Target, small ribosomal subunit protein uS9c from Trebouxiophyceae: MSDNKKILAIGLGRRKSAVAKVQLTKGKGDFFINGKPDFEYMQENSSFLSKIKAPFDLLILKEKILEKNYNVFIHVTGGGLSGQAEAIRLATARAFCSLEPSSRPTLRSNNYLTRDARSKERRKYGLKKARKAPQFSKR

Starting minibinder, 66 residues: DDDDDDDDDEEVAEQIELMREFYAEYANNPESGAFILELMKNYVPVFADNPERAAMLREAIEALAQ

This is the structural model for those sequences.
């Protein structure tokens, strides 16, 4: 059967100037970036490799139906390797949301679907995280 | 939540932009183009809790098919 080449889901993400396009297929859990194995592309940097695999590893732990049965094919452009790793993480998380929509709460609660909230400038008028109000307004 | 709403608005706009670029890679082959559009439509339910966002994304994907 030629099912292994069929794209099951896609995810698209951007971080700074880096743009990542992720395609999921059936496979053994391998990651390929721009036609190279992920370890080769990321120059064996364990921090970047951990970053790009984080959403996949999280879902394997939390969702029994998402075993290591998928290959992740990535096309990324722009930025440096750190920004590319972040874009890939976001695109991969989005691809799994498309594949299994019930995964979105898990991925969102781990901040794999959002930009880094810590660097996001909060409006000084609005609520900040639990500093001044006795009750956090987003319960 | 307020933060989630801002992120979702940015995500919809970003997806529309990126989907247009990604579709261009497959548009030369009608079968590949149609398949990619179908996969993109599977992303629309991700925004089911906000019909306006879902509609924006669906309409943008349908416009690619034109």
């Amino acid at each position: 059967m030629s099912d292994n080449k069929k794209i099951l889901a896609i995810g698209l993400g951007r971080r700074k100037s880096a743009v990542a396009k992720v395609q999921l297929t059936k496979g053994k859990g391998d990651f390929f970036i721009n036609g190279k194995p992920d370890f080769e592309y990321m120059q064996e940097n364990s921090s970047f490799l951990s970053k790009i695999k984080a959403p996949f590893d999280l879902l394997i732990l939390k969702e029994k139906i998402l075993e290591k049965n998928y290959n992740v094919f990535i096309h990324v452009t722009g930025g440096g390797l750190s920004g590319q790793a972040e874009a890939i993480r976001l695109a991969t998380a989005r691809a799994f949301c498309s594949l299994e929509p019930s995964s979105r709460p898990t991925l969102r609660s781990n901040n794999y679907l959002t930009r880094d909230a810590r660097s996001k400038e909060r409006r000084k008028y609005g609520l900040k995280k639990a500093r001044k109000a006795p009750q956090f307004s987003k319960r | 939540d307020d933060d989630d709403d801002d992120d979702d608005d940015e995500e919809v706009a970003e997806q529309i932009e990126l989907m247009r670029e990604f579709y261009a890679e497959y548009a030369n082959n009608p079968e590949s183009g149609a398949f990619i559009l179908e996969l993109m439509k599977n992303y629309v339910p991700v925004f089911a809790d906000n019909p306006e966002r879902a509609a924006m994304l669906r309409e943008a994907i349908e416009a690619l098919a034109q």

The site combined a hydrophobic stretch of the target, from Ile7 along a strand to Leu12, with basic residues such as Arg14, Arg94 and Arg123. The binder's first helix met these arginines with acidic side chains and lay against the strand, while its second helix reached target Ile7, Leu8 and Cys97. All structures and effects described here were predicted by a model, and none was tested experimentally.

The first mutant was E21F+F35R. Binder Glu21, in the first helix, had grazed target Lys21, and binder Phe35, in the second, had rested on target Lys6 and Ile7. The mutant was predicted to bind better and became the current lead. In a shifted pose, Phe21 packed against target Lys21, and Arg35 hydrogen-bonded to the target's Ile7 backbone despite the like charge of Lys6 nearby. Either contact could have supplied the gain.

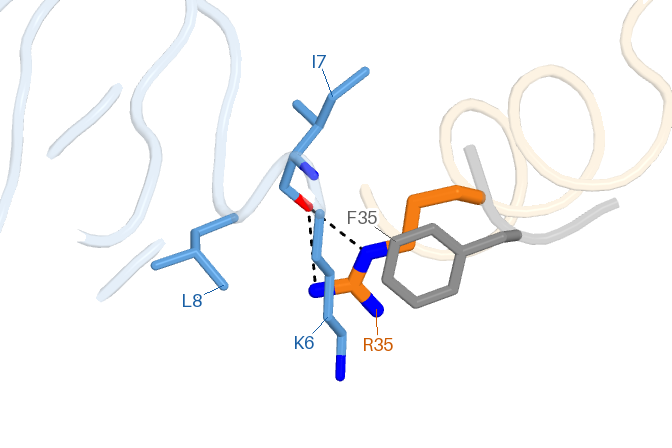
F35R beside target Lys6, Ile7 and Leu8, with the old side chain gray, the new one orange and target residues blue. These views use one predicted model apiece and draw its polar contacts as dashes; the description keeps to bonds found in a majority of the models.

L18K+L39M changed a leucine in each helix: Leu18 had covered target Ile10, Gly11, Leu12 and Lys21, and Leu39 target Ile7, Leu8 and Ala9. The predicted effect was strongly negative. No reliable pose emerged, plausibly because lysine put a charge on a hydrophobic surface, though the methionine may have contributed.

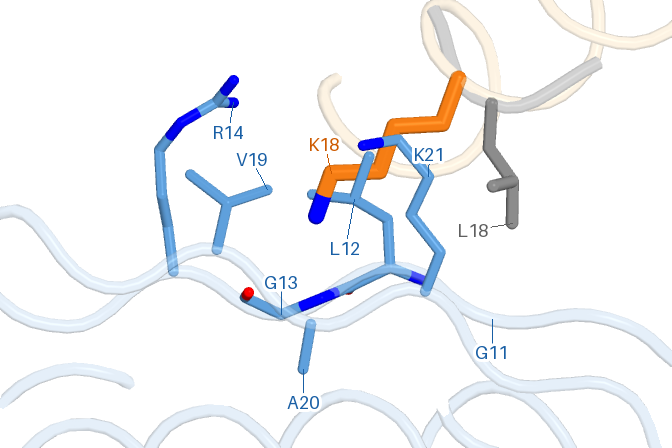
L18K near target Gly11, Leu12 and Lys21.

D3G+D8S removed two acids early in the first helix, where Asp3 had paired with target Arg123 and Asp8 with target Arg104 and Arg108. This mutant was predicted to bind far worse. Neither new residue held a contact, the pose moved, and binder Asp4 lost target Arg108. Lost charge pairing was a likely cause, perhaps compounded by glycine loosening the helix.

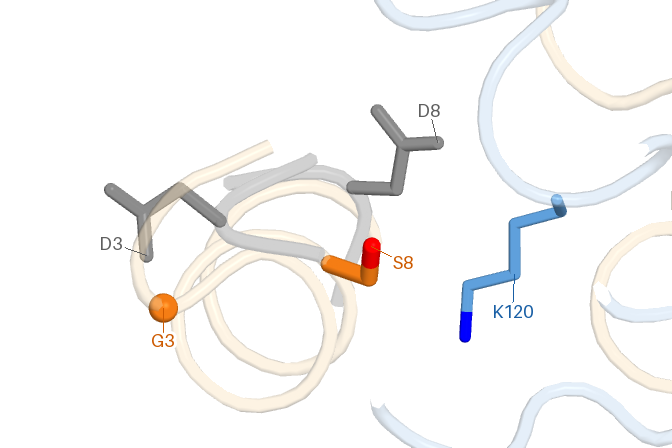
D3G+D8S with target Lys120.

In L39K+Y43F, both edits fell in the second helix, where Leu39 had lain on target Ile7 through Ala9 and Tyr43 on target Cys97 and Ser98. The pair was computed to be highly unfavorable. The binder could not be placed with confidence. Burying lysine against the strand seemed costlier than losing a hydroxyl, but the edits were not separated.

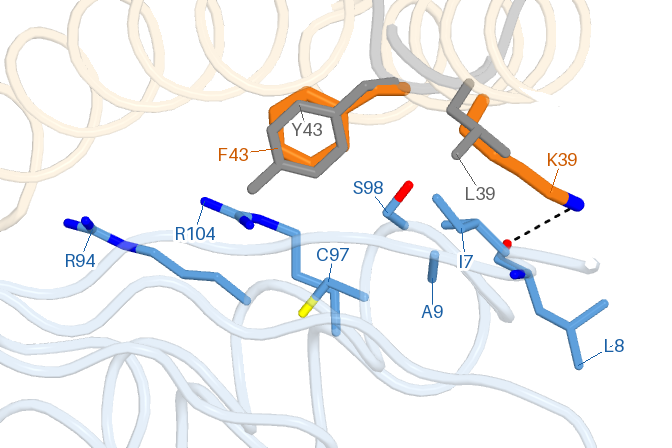
L39K+Y43F among target Ile7, Leu8, Ala9, Cys97 and Ser98.

D1E+D3L altered the binder's N-terminus, where Asp1 had brushed target Lys120 and Asp3 had formed a salt bridge with target Arg123. The predicted effect was neutral, and the current lead stayed. Glu1 made no lasting contact, while Leu3 lay against target Lys120, Arg123 and Lys124. Packing on their long aliphatic stems may have offset the lost bridge.

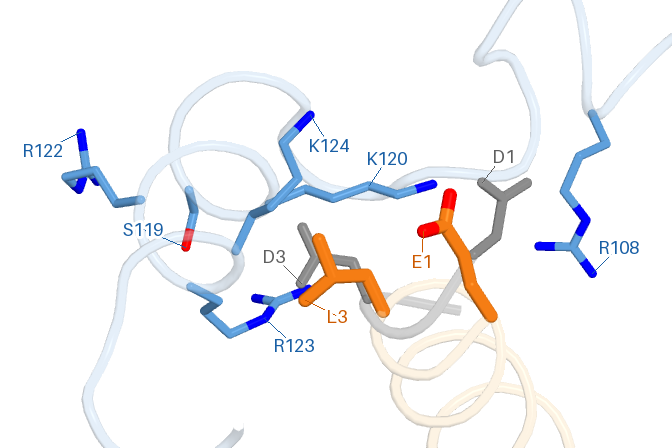
D1E+D3L near target Lys120, Arg123 and Lys124.

E17P+L39R replaced Glu17, a first-helix partner of target Arg14, and Leu39, which had covered target Ile7 through Ala9. Predicted binding was far worse. No dependable complex was obtained. Proline could have disrupted the helix, and arginine probably suited the hydrophobic patch poorly.

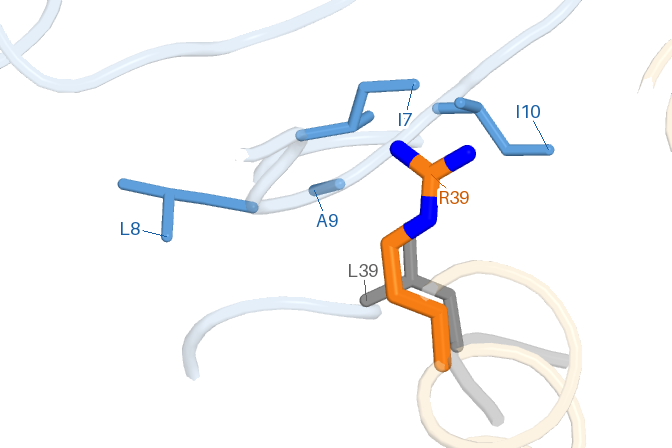
L39R beside target Ile7, Leu8, Ala9 and Ile10.

E14D+F47V shortened a side chain in each helix. Glu14 had touched target Leu12 and bridged to target Arg14 and Arg94, while Phe47 had only skimmed target Arg104. The predicted effect was positive, and both edits were kept. Asp14 retained both salt bridges and the Leu12 contact, Val47 had no steady partner, and binder Tyr43 lost target Cys97. These contacts did not explain the gain.

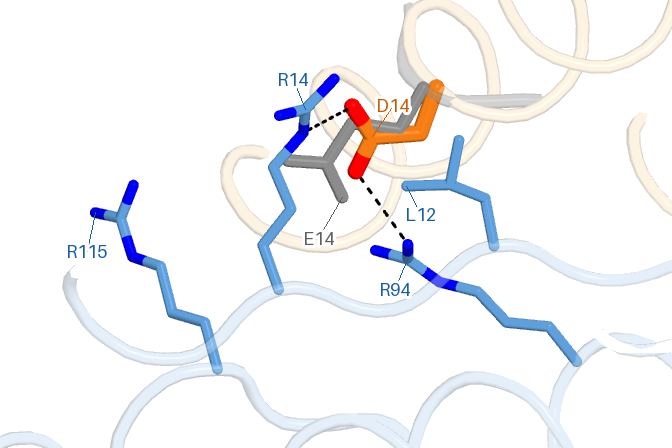
E14D among target Leu12, Arg14 and Arg94.

L18W+I36L exchanged hydrophobic residues facing the strand, where Leu18 had sat over target Ile10 through Leu12 and Lys21, and second-helix Ile36 had touched target Ile10. The mutant was predicted to bind much worse. Its placement was uncertain, possibly because tryptophan was too bulky for the space leucine had filled.

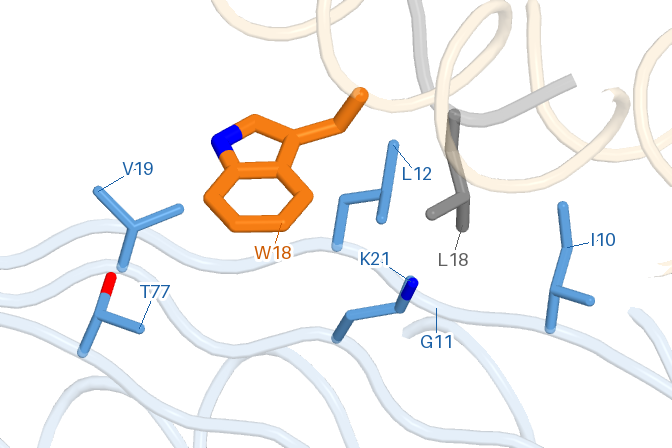
L18W near target Ile10, Leu12, Val19 and Lys21.

F22Y+S32L edited first-helix Phe22, which had leaned on target Ile10 and Gln23, and second-helix Ser32, which had no stable contact. The pair was computed to be favorable and joined the current lead. Tyr22 kept the same partners, and Leu32 lightly touched target Ile7. A hydroxyl near the glutamine or leucine's greater helix propensity might have helped, but the contacts changed too little to tell.

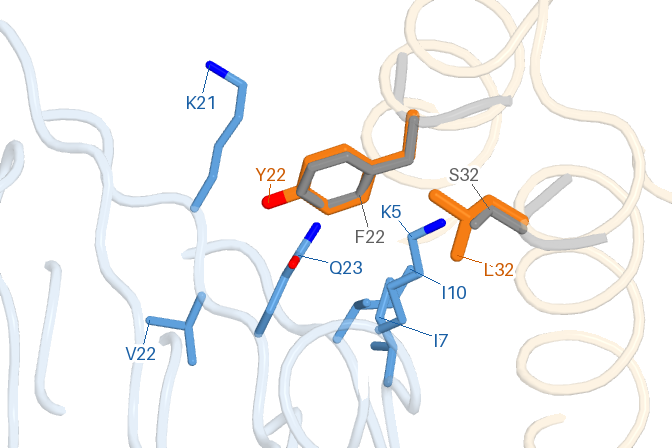
F22Y+S32L with target Ile7, Ile10 and Gln23.

Y22K+R35K put lysines in place of Tyr22, on target Ile10 and Gln23, and Arg35, bonded to the target's Ile7 backbone. The predicted effect was negative. Lys22 hydrogen-bonded to target Gln23 but left Ile10, Lys35 merely grazed target Ile7, and binder Tyr26 lost its own bond to Gln23. Lysine apparently replaced neither the ring's packing nor arginine's backbone bond.

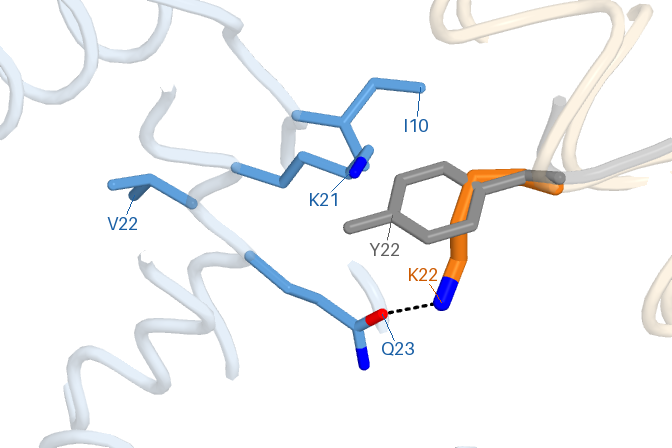
Y22K beside target Ile10 and Gln23.

F21E+L39Q restored glutamate where Phe21 had packed against target Lys21 and put an amide where Leu39 had met target Ile7 through Ala9. It was computed to be very unfavorable. Glu21 formed a salt bridge with target Lys21, and Gln39 moved to target Ala9 and Ile10, bonding to the latter's backbone. The pose shifted, and binder Asp8 and Glu11 lost their bridges to target Arg104, with Asp8 also losing Arg108. Those losses likely outweighed the new polar contacts.

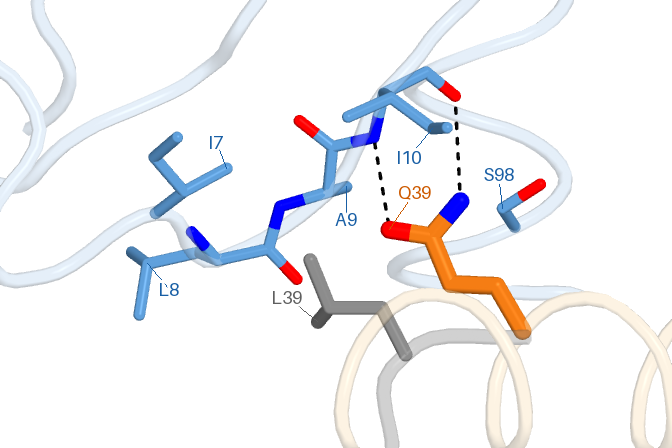
L39Q along target Ile7, Leu8, Ala9 and Ile10.

Q15G+Y22T changed two first-helix residues: Gln15 had hydrogen-bonded to the backbone of target Ile10 and Leu12, and Tyr22 had rested on target Ile10 and Gln23. The mutant was predicted to bind far worse. No trustworthy pose was found, probably because the smaller residues gave up both hydrogen bonds and packing along the strand.

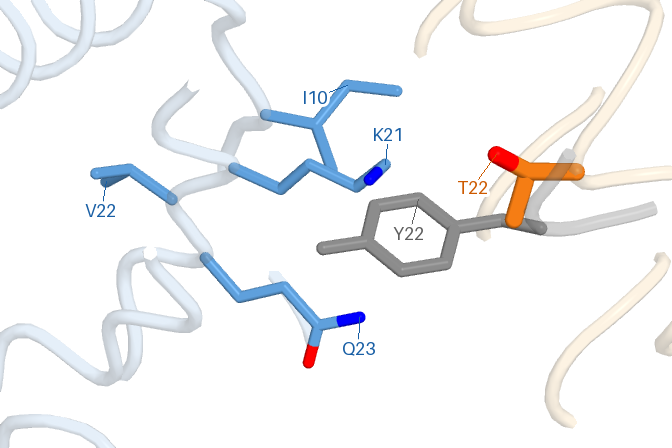
Y22T near target Ile10, Lys21 and Gln23.

D14S+L18P replaced Asp14, paired with target Arg14 and Arg94, and Leu18, seated on target Ile10 through Leu12 and Lys21. The predicted effect was large and negative. The binding mode was left unresolved. A mid-helix proline probably distorted the surface facing the strand, and serine could not supply the lost charge.

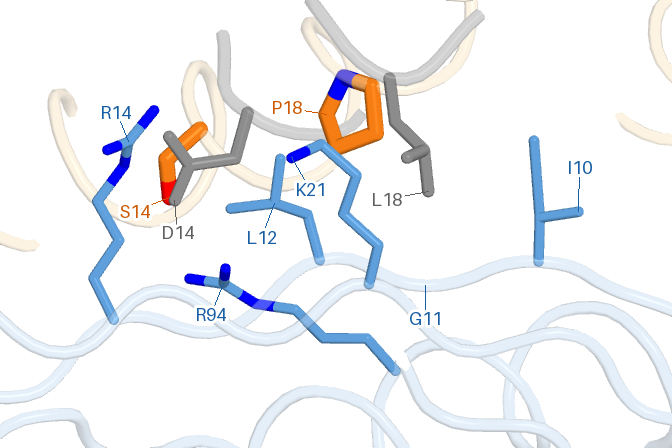
D14S+L18P with target Ile10, Leu12, Arg14 and Arg94.

E10D+L32F shortened first-helix Glu10, which had bridged to target Arg115, and enlarged Leu32, which had brushed target Ile7. This was computed to be strongly unfavorable. Asp10 only skimmed target Arg94, Phe32 found no steady partner, and in the altered pose binder Asp4 lost target Arg108. Aspartate may have been too short to reach Arg115, although the phenylalanine could share the blame.

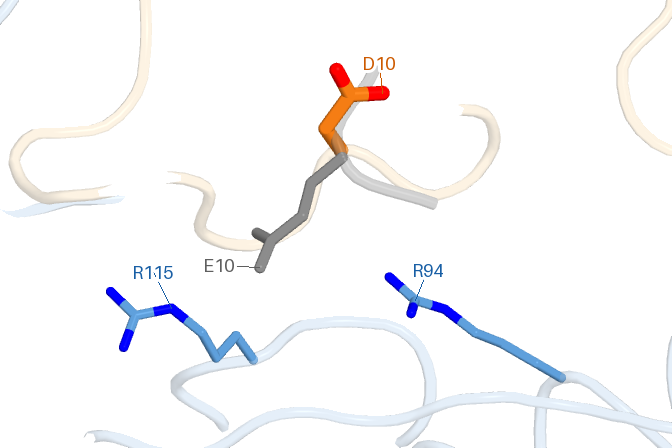
E10D with target Arg94 and Arg115.

D3Q+E38Q neutralized two acids. Asp3 had touched target Lys120 and paired with target Arg123, whereas second-helix Glu38 had no regular contact. The mutant was predicted to bind better and became the current lead. Gln3 stayed on target Lys120 and hydrogen-bonded to Arg123, while Gln38 remained unengaged. Position 3 evidently did not require a charge, but the contacts left the improvement unexplained.

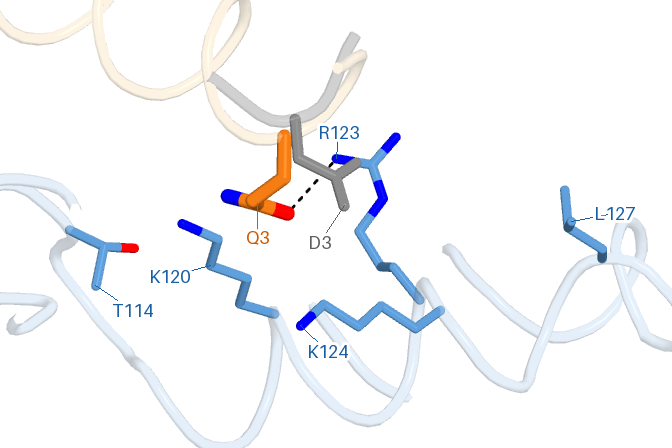
D3Q near target Lys120, Arg123 and Lys124.

D7E+Y43L edited first-helix Asp7, hydrogen-bonded to target Thr114, and Tyr43, set against target Ser98. The predicted effect was negative. Glu7 kept its bond and added salt bridges to target Arg108 and Lys120, but Leu43 scarcely reached target Ser98. Binder Met40 lost target Ile10, and binder Val46 lost target Cys97 and Arg104. Looser second-helix packing may have cost more than the bridges returned.

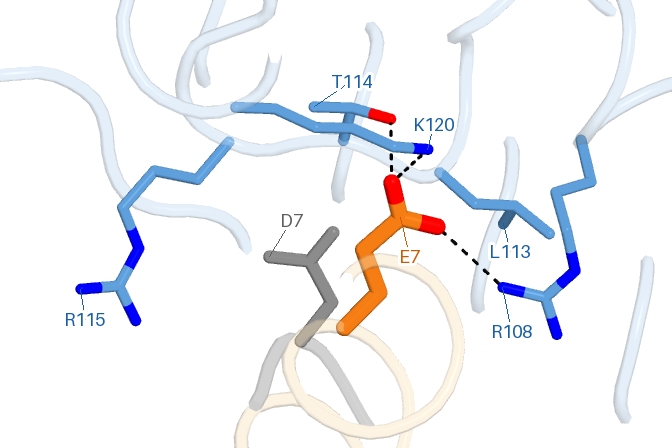
D7E among target Arg108, Thr114 and Lys120.

D7E+F21E again lengthened Asp7, the partner of target Thr114, this time also replacing Phe21, which had lain on target Lys21. The mutant was predicted to bind much worse. Glu7 made only glancing contacts, and although Glu21 paired with target Lys21, binder Asp4, Tyr26 and Met40 lost contacts with target Arg108, Gln23 and Ile10, respectively. Both mutants carrying F21E fared badly, suggesting that a ring served better than a salt bridge here, though neither isolated the edit.

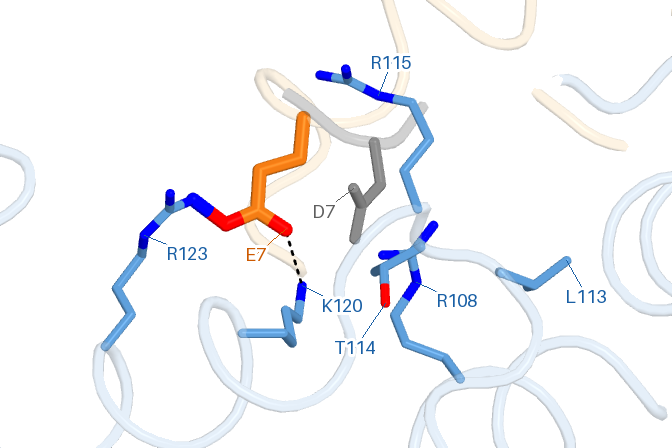
D7E with target Arg108, Thr114, Arg115 and Lys120.

The best design carried D3Q+E14D+E21F+F22Y+S32L+F35R+E38Q+F47V. It was predicted to bind far better than the start, with a confidently modelled interface.

Final sequence: DDQDDDDDDEEVADQIELMRFYYAEYANNPELGARILQLMKNYVPVVADNPERAAMLREAIEALAQ

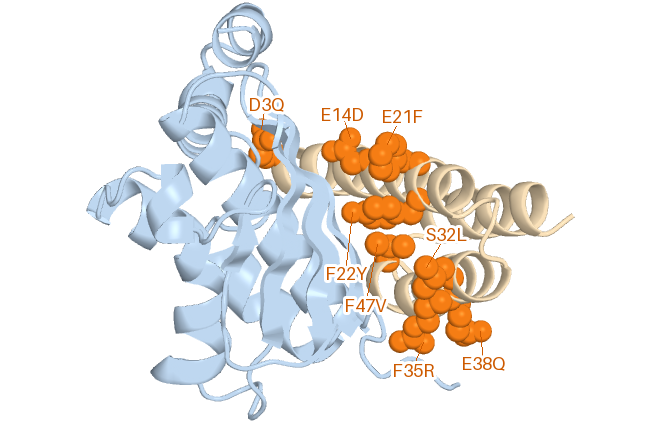
The whole final complex, with the target pale blue, the binder pale orange and side chains that differ from the start as orange spheres.

The predictions favored a binder that covered the target's hydrophobic stretch with Leu18 and Leu39 and hydrogen-bonded to its backbone through Gln15 and Arg35. Aromatic residues were preferred around this core: Phe21 on target Lys21, Tyr22 on target Ile10 and Gln23, and Tyr43 on target Ser98. The target's basic surface called for acids at binder positions 4, 6, 8, 10, 11, 14 and 17, with glutamate retained at 10 and aspartate at 14. Binder Asp7 served target Thr114, and position 3 accepted neutral side chains able to reach target Lys120 and Arg123.

Since edits came in pairs, these individual preferences remained inferences. The predictions argued against charged or polar replacements for the core leucines, extra bulk at 18, proline or glycine within the first helix, and trading aromatic packing for new polar contacts.